Target, a putative quinol monooxygenase from Anaerotignum: MVVLIAKNTVKEGLQQEFLKLAKEMTVKTRQEKGCISYDLASDQSDAQVFYFIEKYQDEKAVEFHRATEYFRTLVPQIGALRVKPSEVSTCTVVE

Starting binder, a 90-residue minibinder: SLRAEVLAYLSEPTVENAVRLFRALRKSGMSEDEASRIVARELIRLIERMSPEELRKQKDYIYGFLDGAIEAGFEAFEAVLERLEERARQ

Predicted structure:
Amino acid sequence: MVVLIAKNTVKEGLQQEFLKLAKEMTVKTRQEKGCISYDLASDQSDAQVFYFIEKYQDEKAVEFHRATEYFRTLVPQIGALRVKPSEVSTCTVVE
Amino acid sequence: SLRAEVLAYLSEPTVENAVRLFRALRKSGMSEDEASRIVARELIRLIERMSPEELRKQKDYIYGFLDGAIEAGFEAFEAVLERLEERARQ
């Protein structure tokens, strides 16, 4: 079981545009057989910071997610809204 | 449509229209490698022609797109990133 925590620091004033794209990603990713959960969260102390909190069955499920048409379409657009590259922690579930 | 996006880019060759062209090429069934190489070449041409003022206005958008595209696995855009970084140091 694999967890991804992806911190996205969004350009000031572009949060609504980011959320529109991020919500589309969330809806589509949740339909993947290998996606256990997919959450979009805002940082309570920084209005520019959002997290994707993703859980997948295994590495193959992560590879499937990254190969989808919507991932490869949405990620470049989301990137244009960030102040810096996403910061991703890849975790193995311990408990 | 692909035809509409090709015409838009040819009539007004901007970074934004090149990015739209990339999406249209992929939707048309073109291989992702070929689509990314075509658009990467166009982005390099645009970056090389930009005045310093144009580059200042556009670089954050271009950088963000390239970062996301490289994250998505489109390797052809790595050369564009290198060229952008060279221009930004001038």

The site comprised a helical stretch of the target, including R72, T73, V75, P76, Q77 and A80, and its loop residues K11, R82 and P85. The starting binder met it mainly through helices 2 and 4. All structures and binding outcomes were computed, not measured. Each round edited the best design so far, called the parent.

## Round 1

The edits were R26H, Y61K and G68D. R26 had hydrogen-bonded to target T73 beside the like-charged R72, Y61 had rested on target A80, and G68 had grazed target V75, P76, G79 and R82. Together they weakened predicted affinity and were dropped. No reliable pose emerged. Aspartate may have crowded the space around glycine, but no edit was tested alone.

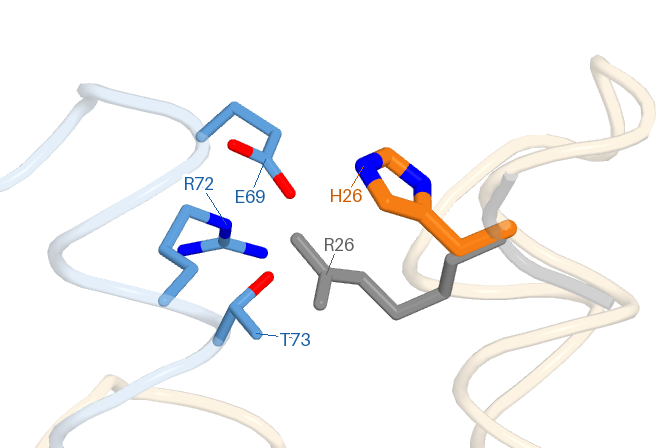
R26H overlaid on the parent's pose near target E69, R72 and T73, with the old side chain gray, the new orange and target residues blue. Dashes in these pictures mark polar contacts in a single prediction; a bond that most other predictions lack is treated as absent in the text.

## Round 2

D60G removed a helix 4 side chain at a position with a backbone hydrogen bond to target K11. Predicted affinity was conserved, and the parent stayed. G60 only brushed K11, suggesting that the bond contributed little.

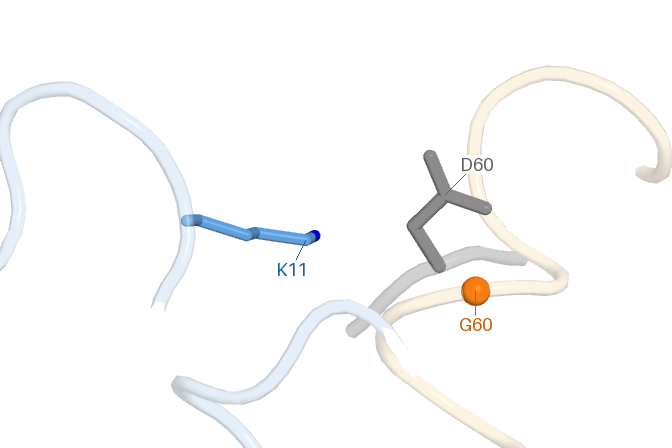
D60G beside target K11.

## Round 3

S28R replaced a helix 2 serine that had no steady target contact. The modelled interaction kept about the parent's strength, and the edit was not retained. Arginine made no lasting contact either.

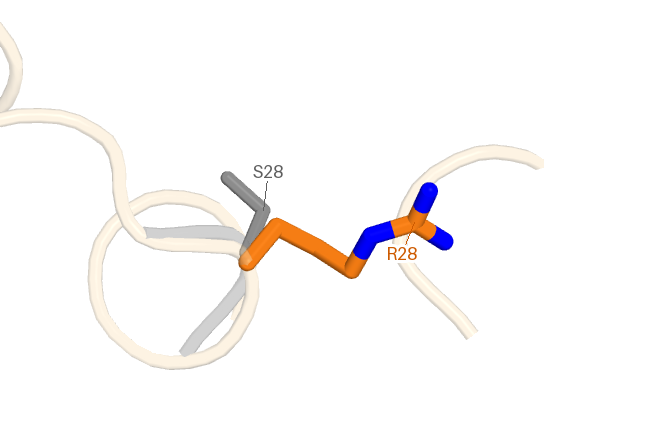
S28R, with no target residue nearby.

## Round 4

R23L replaced a helix 2 arginine that had lain against target Q77 and hydrogen-bonded to it. The variant was expected to bind more tightly and became the parent. Leucine kept the contact without the hydrogen bond, so a less flexible, nonpolar side chain apparently suited this spot better.

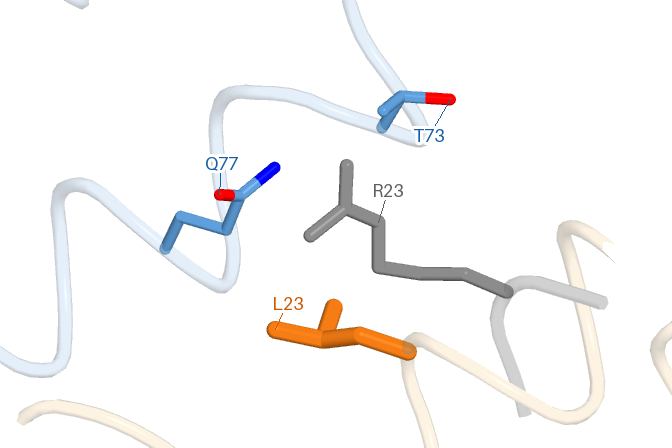
R23L with target T73 and Q77.

## Round 5

L23V, E71Q and A72Q came together. L23 had touched target Q77, and E71 target F71 and V75. A72 had nestled against target R72, V75 and P76, with a backbone hydrogen bond to R72. Predicted binding was far weaker, and the parent stood. The complex could not be modelled reliably. Glutamine may have been too large for the alanine's niche, although the other edits could also have contributed.

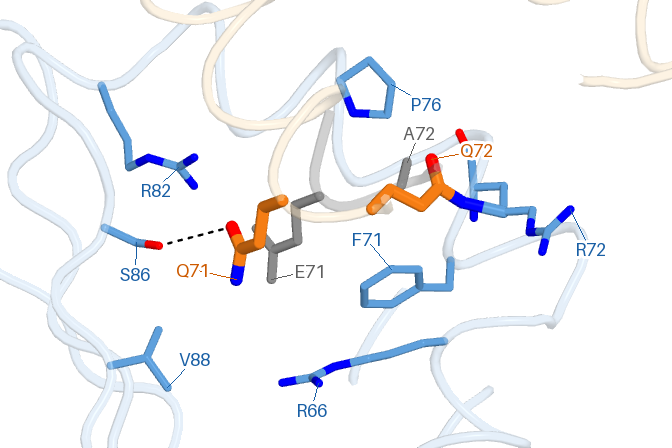
E71Q and A72Q near target F71, R72, P76 and R82.

## Round 6

K59R altered a helix 4 lysine without a persistent target contact. It left predicted affinity essentially unchanged and was not kept. Arginine preserved the charge and likewise stayed off the target.

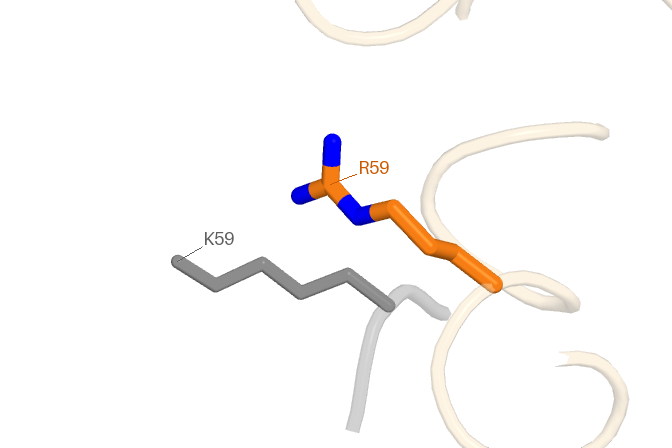
K59R, with no target residue in range.

## Round 7

D60W replaced an aspartate that, in this parent, only skimmed target R82 and V83. Computed affinity was conserved, so the parent remained. Tryptophan leaned on target K11 without evident benefit. With glycine also tolerated, position 60 appeared indifferent to size.

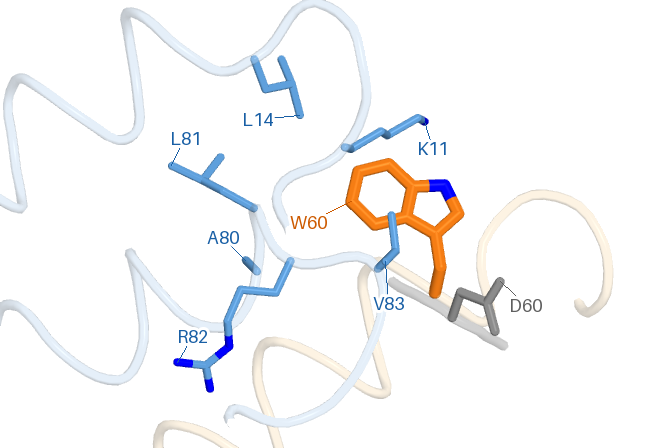
D60W near target K11, R82 and V83.

## Round 8

The edits were R26S, Y61E and A69V. R26 had hydrogen-bonded to target T73 and the R72 backbone, while Y61 and A69 had touched target A80 and P76, respectively. The modelled interaction roughly matched the parent's, and none was carried forward.

S26 lost contact, and V69 still met P76. E61 formed a salt bridge with target K11 and a backbone hydrogen bond with target V83. Binder D33 paired with target R72, but binder F65 and E71 left target P76 and V75. Gains and losses may have cancelled.

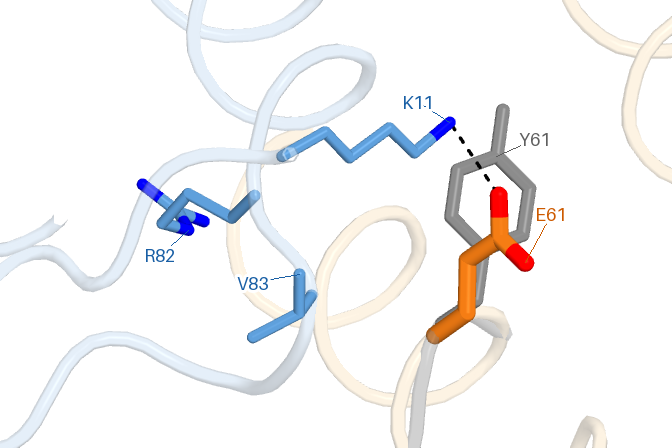
Y61E with target K11, R82 and V83.

## Round 9

F22Y in helix 2 and I44R in helix 3 changed residues with no steady target contact. The variant was expected to bind more tightly, and both edits entered the parent.

Y22 settled against target P76 and Q77, while R44 stayed off the target. Binder V19 and L23 reached target A80 as Y61 left it, and binder E16 paired with target K11. Target R72 lost both its like-charged neighbour, binder R26, and a salt bridge to binder E32. Broader helix 2 contact plausibly helped, though neither edit was isolated.

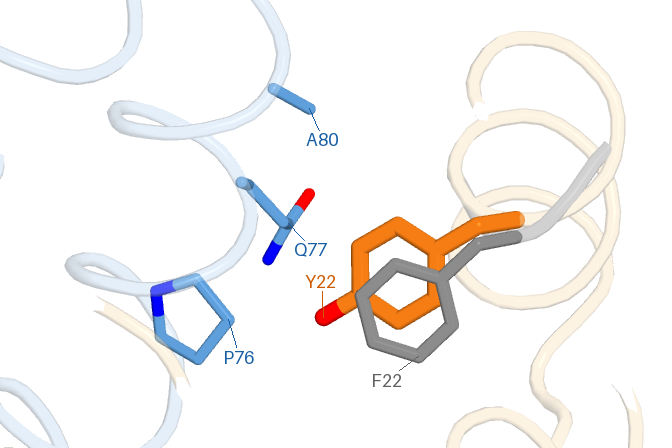
F22Y with target P76, Q77 and A80.

## Round 10

L23T replaced the leucine lying against target Q77 and A80. Predicted binding was weaker, and leucine was retained. Threonine hardly reached Q77, and the binder's E16–K11, V19–A80 and Y22–P76 contacts disappeared, although E32–R72 and Y61–A80 returned. The shorter, more polar side chain probably supported helix 2 less well against the target.

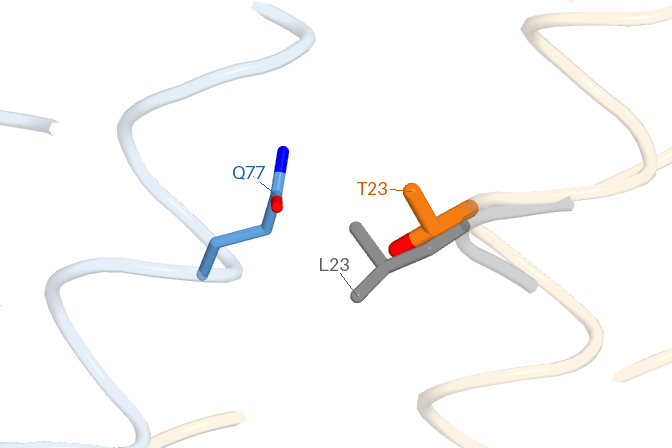
L23T beside target Q77.

## Round 11

V19P, F65E and E71R were combined. V19 and F65 had contacted target A80, while E71 had touched target F71 and formed a salt bridge with target R66. The set greatly weakened predicted affinity and was discarded. No dependable pose was found. Proline could have distorted helix 2, E65 put charge at a nonpolar contact, and R71 reversed a favorable charge, but these effects were not separable.

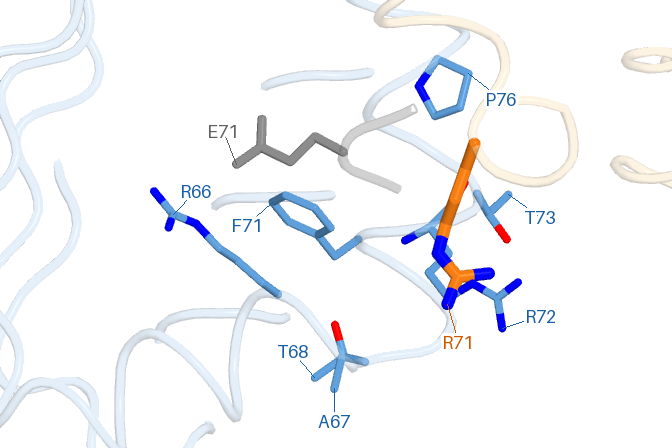
E71R overlaid on the parent's pose near target R66, F71 and R72.

## Round 12

Y61F removed the hydroxyl from a tyrosine that had rested on target K11 and shared a backbone hydrogen bond with target V83. Predicted affinity was severely compromised, and the edit was rejected. The variant had no trustworthy pose. The contacts did not explain this, since phenylalanine retains both ring and backbone.

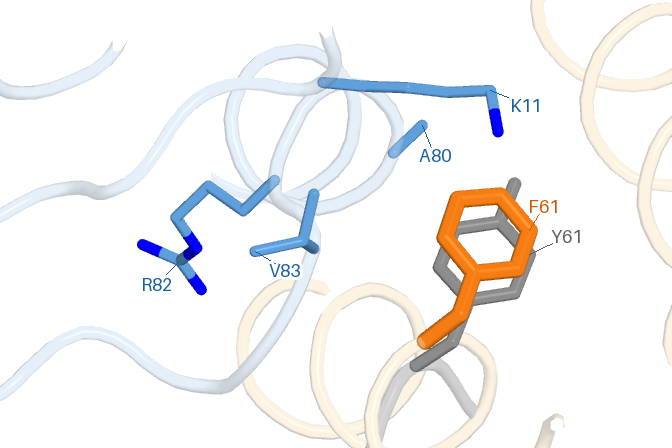
Y61F near target K11, A80, R82 and V83.

## Round 13

The edits were K27A, G64N and F74E. K27 had formed a salt bridge with target E17, and G64 a backbone hydrogen bond with target R82. F74, in a loop, had lain against target R72 and P76. The modelled interaction lost much of its strength, and the parent stayed. Its placement was uncertain. A lost charge pair, crowding at position 64 or the missing aromatic ring could each have been responsible.

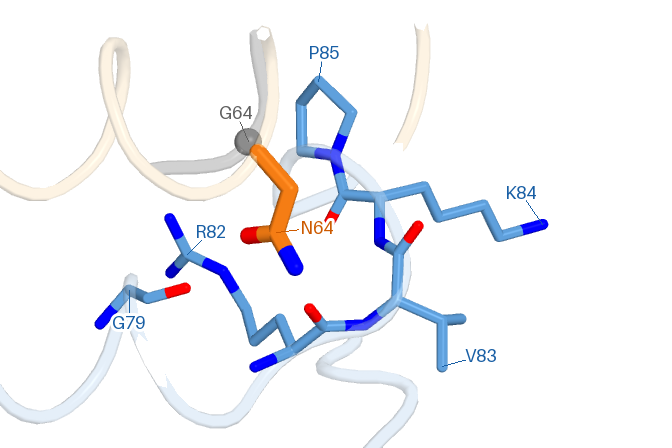
G64N overlaid on the parent's pose near target G79, R82 and P85.

## Round 14

Y9F in helix 1 accompanied Y63N and I70L in helix 4. Only Y63 had made steady contact, with target P85. The variant was expected to bind far more tightly and became the parent.

None of the new residues held a target contact, but the pose shifted. Binder V15 met target P76 and Q77, and binder V19 moved from target A80 to T73. The binder's E16–K11 and Y22–P76 contacts were lost. The edits presumably acted indirectly by reseating helix 2, and their individual shares were unknown.

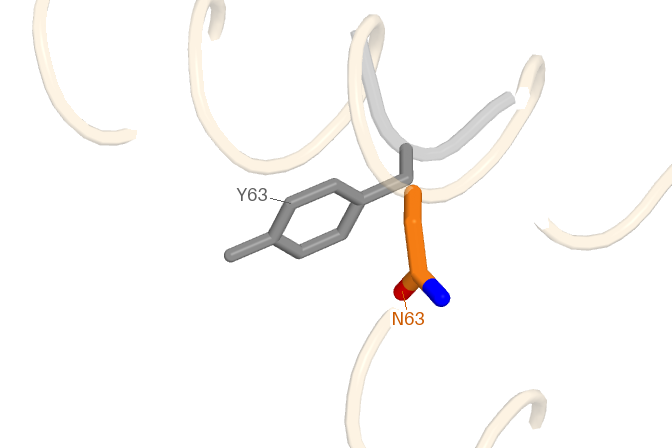
Y63N, with no target residue close by.

## Round 15

M30R was paired with Y61F. M30, in a loop, had no steady target contact, and Y61 now rested on target A80. Predicted binding was weaker, and neither edit was kept. R30 stayed off the target, while F61 touched target L14 instead. Binder V15 lost target P76, which binder A69 picked up. Given round 12, Y61F was the likelier cause.

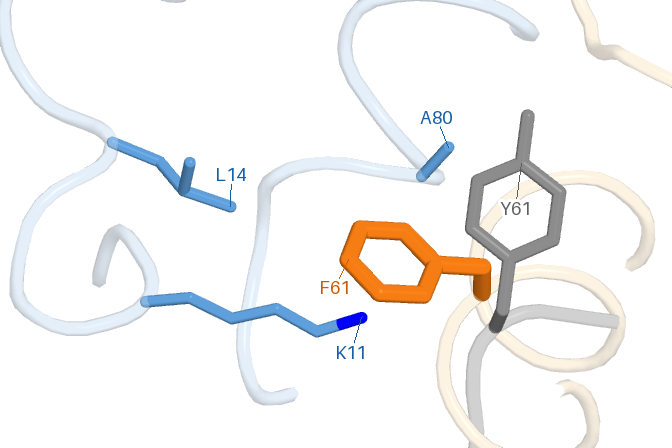
Y61F with target K11, L14 and A80.

## Round 16

L23E and A79E introduced glutamates. L23 had lain against target E69 and T73, whereas A79 in helix 5 had no lasting contact. The pair sharply weakened predicted affinity and was dropped. E23 only grazed T73, E79 stayed off the target, and binder E32 came near the like-charged E69. Replacing a nonpolar contact with an acid beside target E69 was a plausible cause, though not isolated.

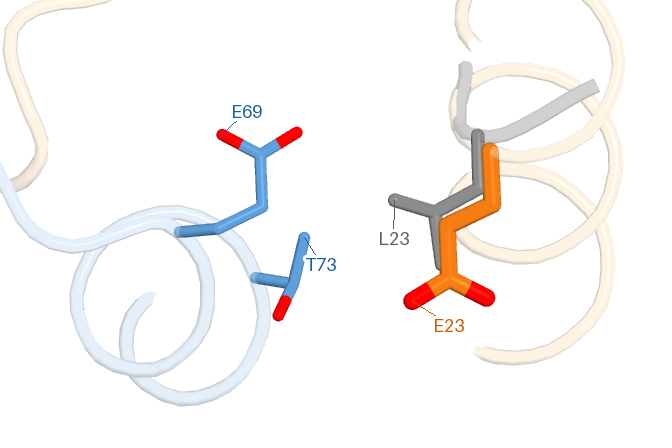
L23E with target E69 and T73.

## Round 17

The edits were F65A, E71V and G73F. F65 had brushed target P76, G79 and A80. E71 had formed a salt bridge with target R82 and a hydrogen bond with target S86, and loop residue G73 a backbone hydrogen bond with target R72. Computed affinity was severely compromised, and the parent remained. No credible pose resulted. Valine could not replace the glutamate's polar bonds, and phenylalanine may have strained the glycine loop, but neither was tested alone.

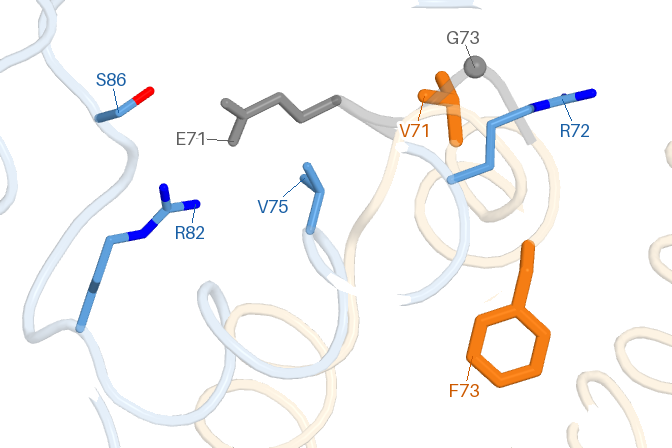
E71V and G73F overlaid on the parent's pose near target R72, V75, R82 and S86.

## Final design

The best design came from round 14 and carried Y9F, F22Y, R23L, I44R, Y63N and I70L. It had a confidently modelled interface and was predicted to bind far better than the start.

Final binder: SLRAEVLAFLSEPTVENAVRLYLALRKSGMSEDEASRIVARELRRLIERMSPEELRKQKDYINGFLDGALEAGFEAFEAVLERLEERARQ

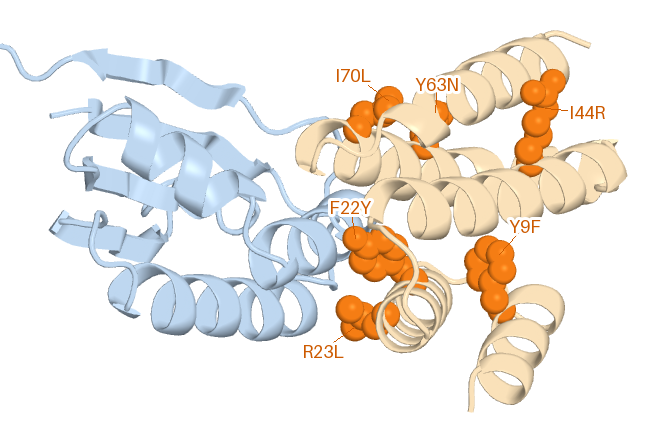
The final complex, with the target pale blue, the binder pale orange and changed side chains as orange spheres.

The predictions favored a largely nonpolar helix 2 face, with binder V15, V19, Y22 and L23 covering target E69, T73, P76 and Q77. Leucine at 23 had the most direct support, outperforming both arginine and threonine. Complementary charges flanked this face: binder R26 paired with target E69, E32 with target R72, and E71 with target R82.

Along and just beyond helix 4, the favored design kept Y61 on target A80, D67 against target P85, a small A72 against target R72, V75 and P76, and G73 and F74 at target R72. Positions 28, 59 and 60 offered no predicted gain.

The predictions argued against phenylalanine at 61 and short or charged residues at 23. On the weaker evidence of combined edits, they also disfavored proline in helix 2, losing the acid at 71 or the ring at 74, and enlarging binder G64, G68, A72 or G73.